A binder for this site on a DsrE family protein from Pseudomonadota must suit two kinds of surface at once. One is a helical stretch rich in nonpolar side chains, which favors burial away from water. The other is a run of loops and helices bearing many carboxylates, which need polar partners if they are to give up their water. The starting design is a 77-residue minibinder that presents two helices to the target.

Target sequence: MFRQSILNRVSSLCAAFMLAASASAPTLAAEGYDKQKVVYHLNEYGPQKQTAVLRNVQNHLNAVGADNIELAVVMHGNGLSLLLYPDSLSETKMKEANADDQMQARIAGLKQQGVAFKICANTLKGRNVEMDDLYDADDADIVPSGVAEIAKLQAQGYTYLKP

Starting binder: SVAEKRRKRLEQILAHMLMLIEQIKNQPLSDKQKERALKRIARLYRKHLKLAKKGGDEDFGAETMEYIREQIEKLAQ

Predicted starting complex, target first:
Amino acid sequence: MFRQSILNRVSSLCAAFMLAASASAPTLAAEGYDKQKVVYHLNEYGPQKQTAVLRNVQNHLNAVGADNIELAVVMHGNGLSLLLYPDSLSETKMKEANADDQMQARIAGLKQQGVAFKICANTLKGRNVEMDDLYDADDADIVPSGVAEIAKLQAQGYTYLKP
Amino acid sequence: SVAEKRRKRLEQILAHMLMLIEQIKNQPLSDKQKERALKRIARLYRKHLKLAKKGGDEDFGAETMEYIREQIEKLAQ
């Protein structure tokens, strides 16, 4: 019973991942860009806007080459809705919970390519969000402050982007 | 309920680990991608154990967890 249900969900996620990987033809990336370090600032609601940001991240990986870039997405404030399971929404102070199956597949595909997703501890506390409410969140993903992390990364030579 | 939600999360973690196992087996992943996937499976495995213990659900998905443990060992060789 559990194994069959899990296999059905695995098939859906694998299909999404395979499509994302197939779209990542790196041939053009080898010509244009040196190694990059970038941080994407995600602090807004809106699943369409968040999807557009993740598409920008994918296009960036395609252009530079996933092994030629250190890419972090820092989530704080309203941006934590990216990871929030919809059935946890009512237990938090968040207004949106955008981690449906399609968003989960997008995040999984980016993590497979080496993208780091960093979570603001102050947002967890201030919005009453538990780690178990978040899709694929690990304790190692937590940073003390989202804005302080962005400042730290920039001091380490990361270019700041907010599409 | 709290218990029902916890078990749903346990199921989602199992599904994610199985998906990563299938990717390693069936897709032409680079060595770096395989290493990332194996590290993620290990983290998810520990998260499942911690969450199951929190709710007294240690038997939830135990056969699947044993399969996953065996696959981790096999794929890490």

All structures and binding outcomes described here come from computation, with none measured. Each mutant is made from, and compared with, the best design so far, called the parent.

## K8E/L18R

On the binder's first helix, K8 forms a salt bridge with target D87, while L18 has no lasting contact. The double swap is predicted to destabilize the complex severely, and the starting design remains the parent. No reliable pose emerges. A carboxylate facing D87 would plausibly turn attraction into repulsion, although the arginine at position 18 may share the blame.

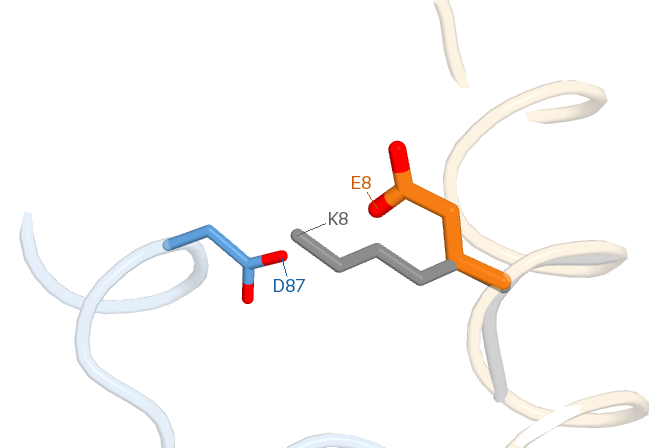
K8E laid onto the parent's pose near target D87, with the old side chain in gray, the new one in orange and target residues in blue. Throughout, dashed lines are the polar contacts of just the one model drawn; the text counts only contacts that most of the models share.

## R36A

Binder R36, on the second helix, rests against G114 in a target loop. Trimming it to alanine is expected to hurt, so the parent is kept. The model cannot place this mutant with confidence. A methyl group is probably too short to cover the surface that arginine reaches.

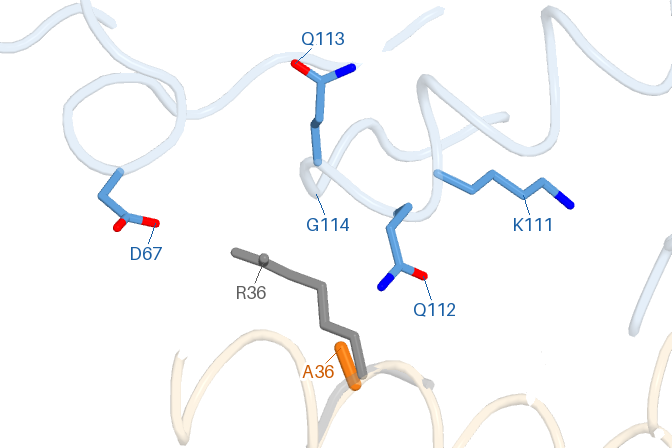
R36A laid onto the parent's pose, with target D67 and K111 through G114.

## H16W/R36Y

Aromatic side chains replace binder H16, which packs against target Y135 and D136, and R36, the neighbor of target G114. The predicted effect is negative, and neither swap is retained. With no dependable pose to inspect, the cause is uncertain: either bulky ring might fit poorly, and tyrosine also removes a positive charge.

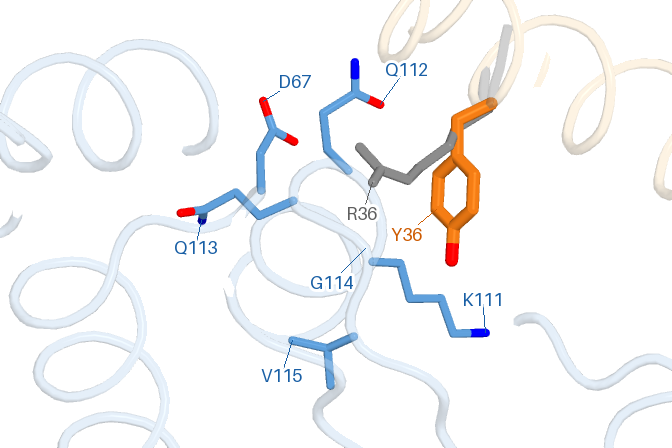
R36Y laid onto the parent's pose, with target D67 and K111 through V115.

## R36K

Lysine keeps the charge of binder R36 but changes the group lying against target G114. This swap is predicted to impair binding greatly, and the parent stands. The pose is again unresolved. Charge alone evidently does not suffice, and the flat guanidinium may suit the exposed backbone around a glycine. The contacts do not explain why lysine fares worse than alanine.

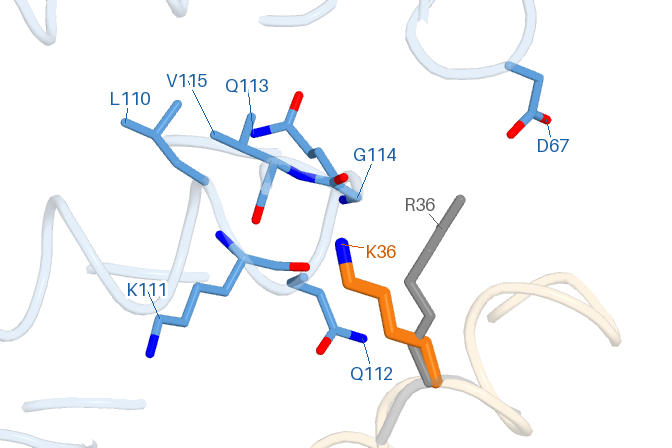
R36K laid onto the parent's pose, with target D67 and L110 through V115.

## E11D

Binder E11, on the first helix, has no persistent partner. Shortening it to aspartate leaves predicted binding essentially unchanged, and the swap is not adopted. D11 forms a salt bridge with target R9, and binder M19 now touches target F17. An exposed ion pair may only repay the cost of shedding its water.

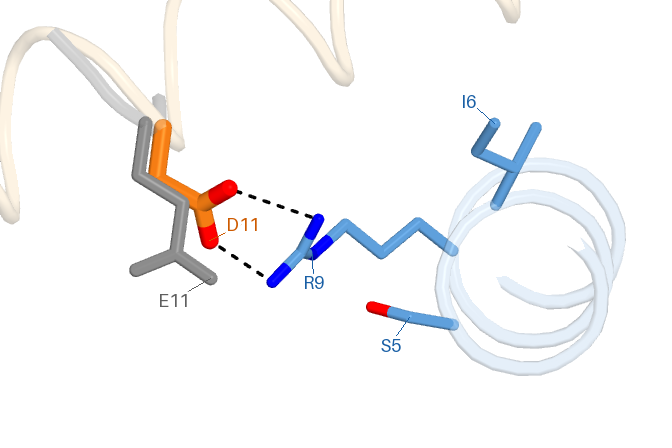
E11D beside target S5, I6 and R9.

## A15M/R43K

Binder A15 makes no regular contact, whereas R43, on the second helix, lies against target D138. Together the swaps are expected to make little difference, so the parent stays. M15 packs on target R9 and V10, and K43 pairs with D138. Binder E11, L18 and E22 also reach target R9, V10 and C14, respectively. The added contacts bring no net gain, perhaps because one swap offsets the other.

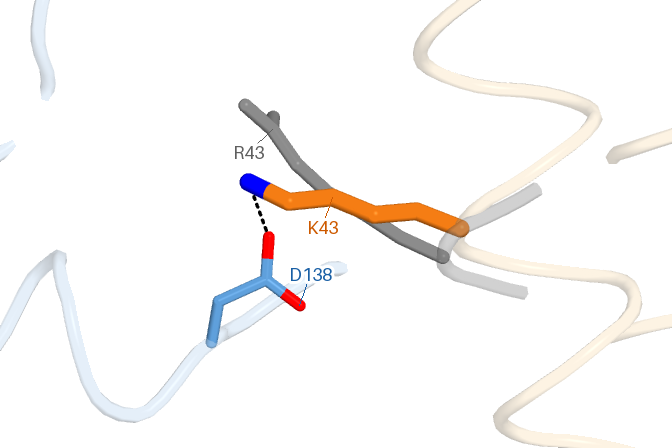
R43K beside target D138.

## R9A/E11Q

The binder's own R9 packs against target Y85 and forms a salt bridge with D87 and a hydrogen bond with S88; binder E11 has no stable partner. The predicted effect is strongly negative, and the mutant is discarded. No trustworthy pose is found. Losing the well-connected arginine is the likelier cause, although the pair does not isolate it.

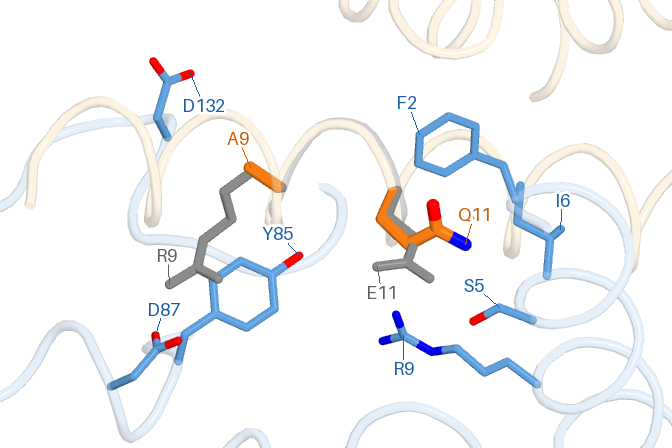
R9A/E11Q laid onto the parent's pose, with target residues including I6, R9, Y85 and D87.

## E11F/Q33M

Nonpolar side chains replace the unpartnered binder E11 and the second helix's Q33, which only grazes target Q112. The pair is predicted to stabilize the complex, and this mutant becomes the parent. M33 packs against Q112, F11 finds no consistent contact, and binder R40 is no longer close to the like charge of target K111. Better packing and less repulsion could both contribute, and neither swap can be credited alone.

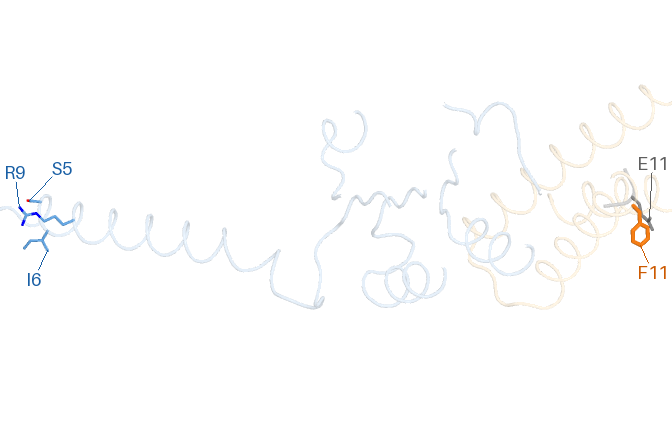
E11F beside target S5, I6 and R9.

## L29N

Binder L29 sits in the loop between the helices and just brushes target Q112. Asparagine here is expected to hurt, and the parent is unchanged. N29 does gain a hydrogen bond to Q112, but such a bond may merely replace one to water, while the leucine may have helped support the binder's own fold.

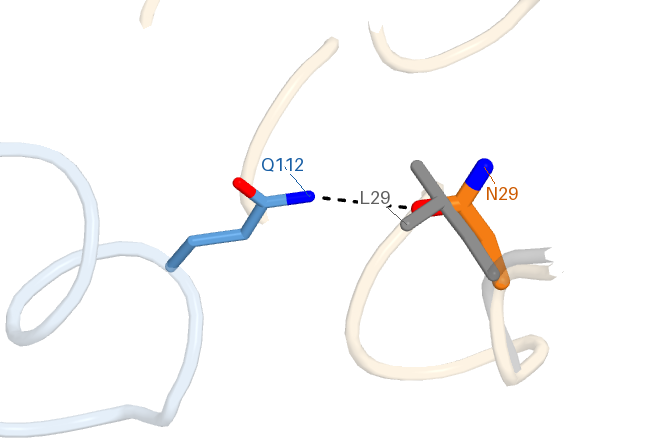
L29N beside target Q112, with the old binder laid onto the new pose.

## H16D

In the current parent, binder H16 hydrogen-bonds to target Y135 and packs against Y135 and D136. Aspartate is predicted to improve binding and is carried forward. D16 forms a salt bridge with target R9 instead. Binder R36 gains a salt bridge with target D67 and contact with Q113, and binder K5 settles against target D87. Meanwhile, binder K5, R9 and Q12 lose their links to target D133, S88 and Y85, respectively. The new ion pair probably helps seat the first helix, although the gain may be spread across this rearrangement.

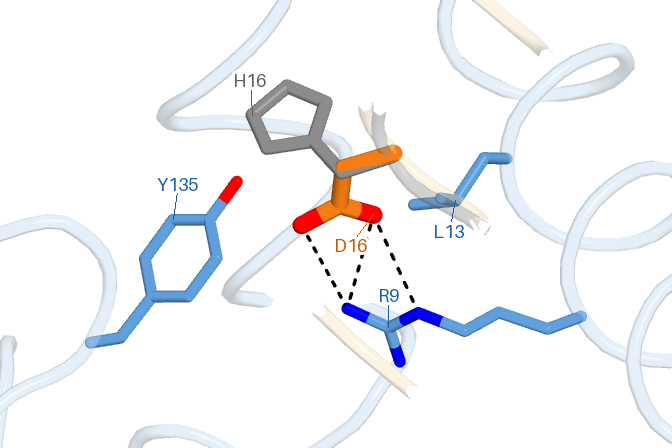
H16D with target R9, L13 and Y135, the old binder laid onto the new pose.

## D16N/M19I

Binder D16 pairs with target R9, and M19, a helical turn away, packs on target L13 and C14. This double swap is predicted to destabilize the complex and is dropped. N16 only skims target Q104 and Y135, and I19 has no lasting contact. Binder Q12 returns to target Y85, but binder R36 and R43 lose salt bridges to target D67 and D141. The missing charge at position 16 and the shorter, branched side chain at 19 are both plausible causes.

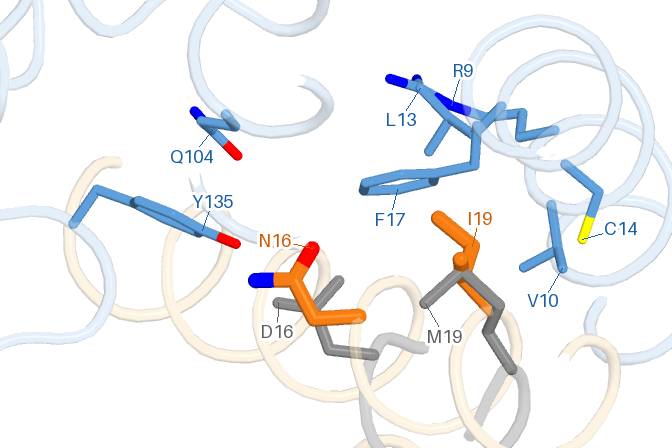
D16N/M19I with target R9, V10, L13, C14, F17, Q104 and Y135.

## R40Q

Binder R40, on the second helix, forms a salt bridge with target D136. With glutamine the predicted effect is positive, giving a new parent. Q40 holds D136 through a hydrogen bond, and binder D16 gains contact with target L13. Binder M33 loses a backbone hydrogen bond to target Q112, and R36 lets go of target D67 and Q113. A neutral amide may suit a spot near both acidic D136 and basic K111, and it should cost less to bury than arginine.

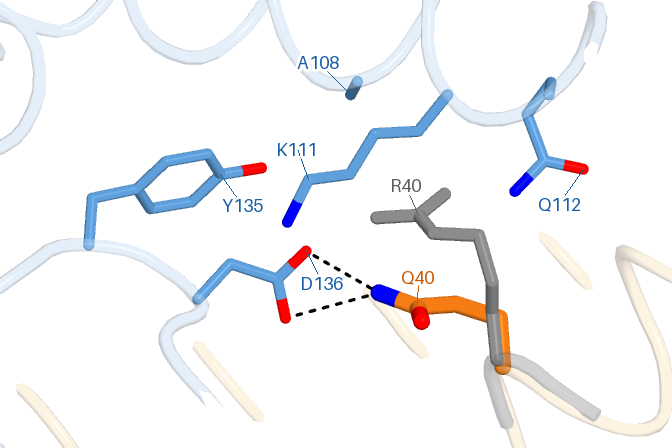
R40Q with target A108, K111, Q112, Y135 and D136.

## K47I

Farther along the second helix, binder K47 forms a salt bridge with target D136 and a hydrogen bond to the backbone of A137. Isoleucine is expected to hurt badly, so lysine stays. The mutant has no well-defined pose. A branched hydrocarbon can supply neither interaction, which probably leaves this acidic loop without an important partner.

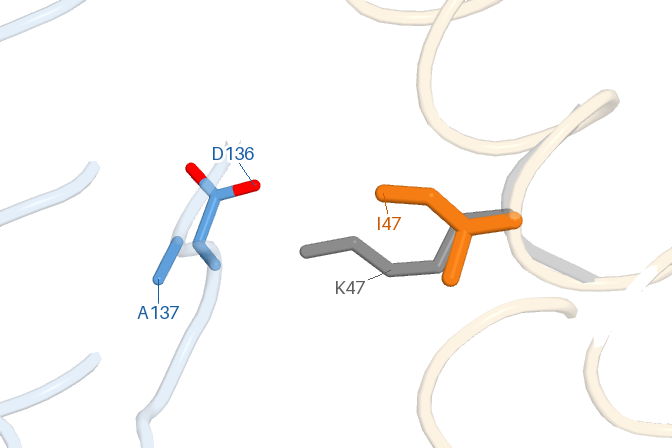
K47I laid onto the parent's pose, with target D136 and A137.

## Q12E

Binder Q12 now packs against target R9. Giving it a negative charge is predicted to impair binding sharply, and the parent is retained. The binder adopts a different pose, in which E12 has no steady partner. Glutamate might seem a natural match for arginine, but it could repel binder D16 one turn away, or the target's nearby carboxylates. The contacts do not settle the cause.

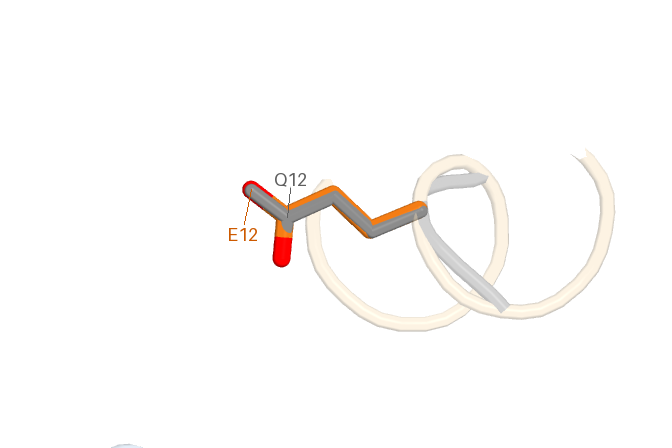
Q12E, with the old binder laid onto the new pose and no target residue close enough to be drawn.

## L20Q

Binder L20, on the first helix, makes only glancing contact with target Q112. The predicted effect of glutamine is strongly negative, and the swap is rejected. No confident placement results. So light a contact hardly explains the loss; leucine may also exclude water from the interface or brace the binder's helices.

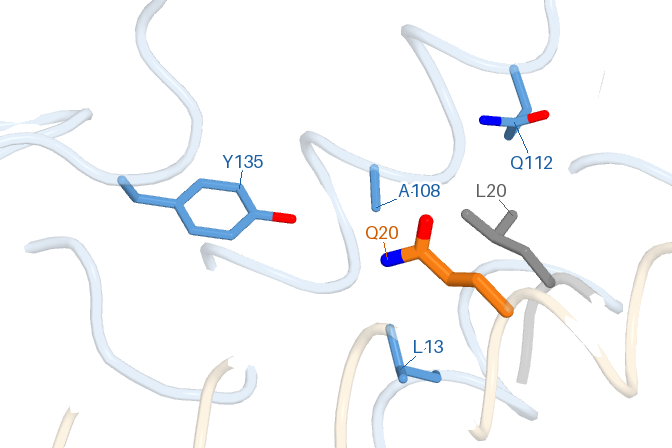
L20Q laid onto the parent's pose, with target L13, A108, Q112 and Y135.

## F11L/Q23L

In this parent, binder F11 packs on target F2, S5 and I6, and Q23 lies against target F17. Leucine at both positions is predicted to stabilize the complex, and both swaps are kept. L11 still touches F2 and I6, and L23 still meets F17. Binder L20 now packs on target Q112 and A37 makes a backbone hydrogen bond with it, while A15 leaves target R9. Leucine plausibly matches the F17 ring better than an amide does, but the smaller residue at position 11 may also improve the fit.

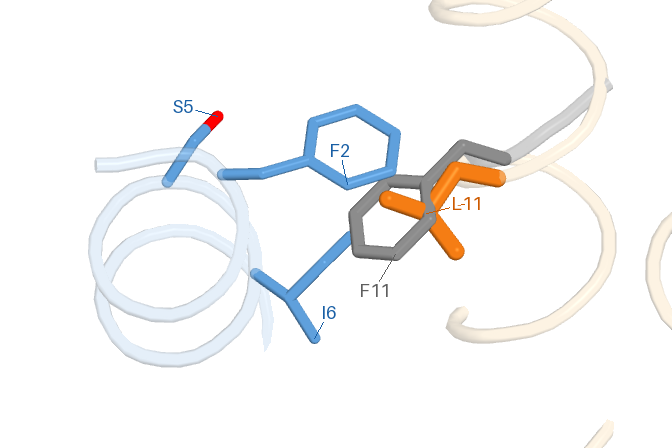
F11L beside target F2, S5 and I6.

## D16Q/A37V

Binder D16 is paired with target R9, and A37 has its backbone hydrogen bond with target Q112. The combined swap is predicted to destabilize the complex greatly, so the parent stands. The pose shifts, with Q16 against target Y135 and V37 against Q112. Binder L18, E22 and R36 gain contacts, but L11 leaves target F2, Q12 leaves target R9, and K5 loses its hydrogen bond to the target D87 backbone. Both mutants that neutralize D16 fare worse, suggesting that its charge matters. Each carries a second swap, however, and here valine may crowd Q112.

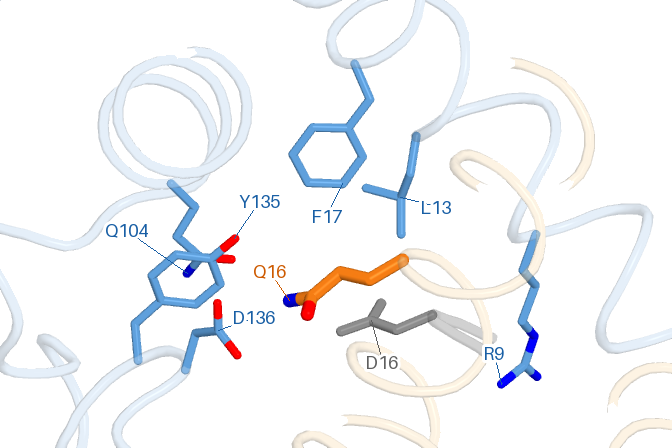
D16Q with target R9, L13, F17, Q104, Y135 and D136.

## The resulting design

The best design differs from the start by E11L/H16D/Q23L/Q33M/R40Q. It is predicted to bind far better, and its interface is modelled with confidence.

Final binder: SVAEKRRKRLLQILADMLMLIELIKNQPLSDKMKERALKQIARLYRKHLKLAKKGGDEDFGAETMEYIREQIEKLAQ

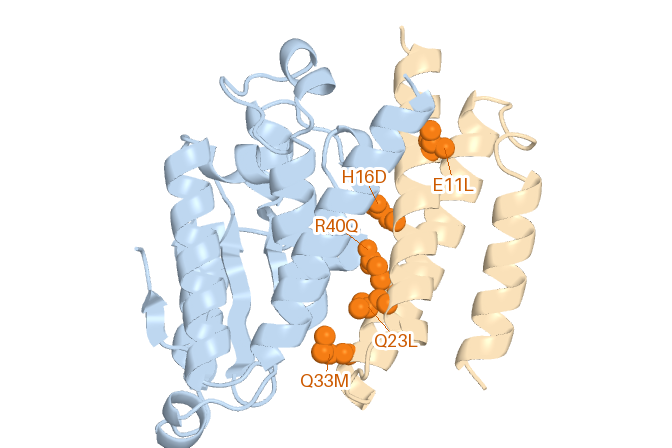
The final complex, with the target in pale blue, the binder in pale orange and the side chains that differ from the start as orange spheres.

Along the binder's first helix, the predictions favor nonpolar side chains facing the target's hydrophobic helix: L11 against F2 and I6, M19 against V10, L13, C14 and F17, and L20 and L23 against F17. They also favor an acid at binder position 16 to meet target R9, with a neutral glutamine at position 12. Near the start of this helix, basic K5 and R9 of the binder engage the target's Y85, D87 and E91.

On the second helix, the predictions favor arginine at position 36, against the target's Q112 backbone and G114, and a neutral hydrogen-bonding glutamine at 40, facing target D136. Alanine at 37 and methionine at 33 are retained, although neither is tested alone and M33 has no steady contact in the final model. Binder R43, K47 and K54 supply positive partners for the target's acidic stretch from D132 to D138.

The predictions disfavor replacing binder R36, even with lysine, exchanging K47 for a hydrocarbon, placing an acid at position 12, and making L20 or L29 polar. Evidence from double swaps also cautions against removing binder R9, reversing the charge of K8 or neutralizing D16. An added salt bridge or hydrogen bond does not by itself ensure better predicted binding to this target.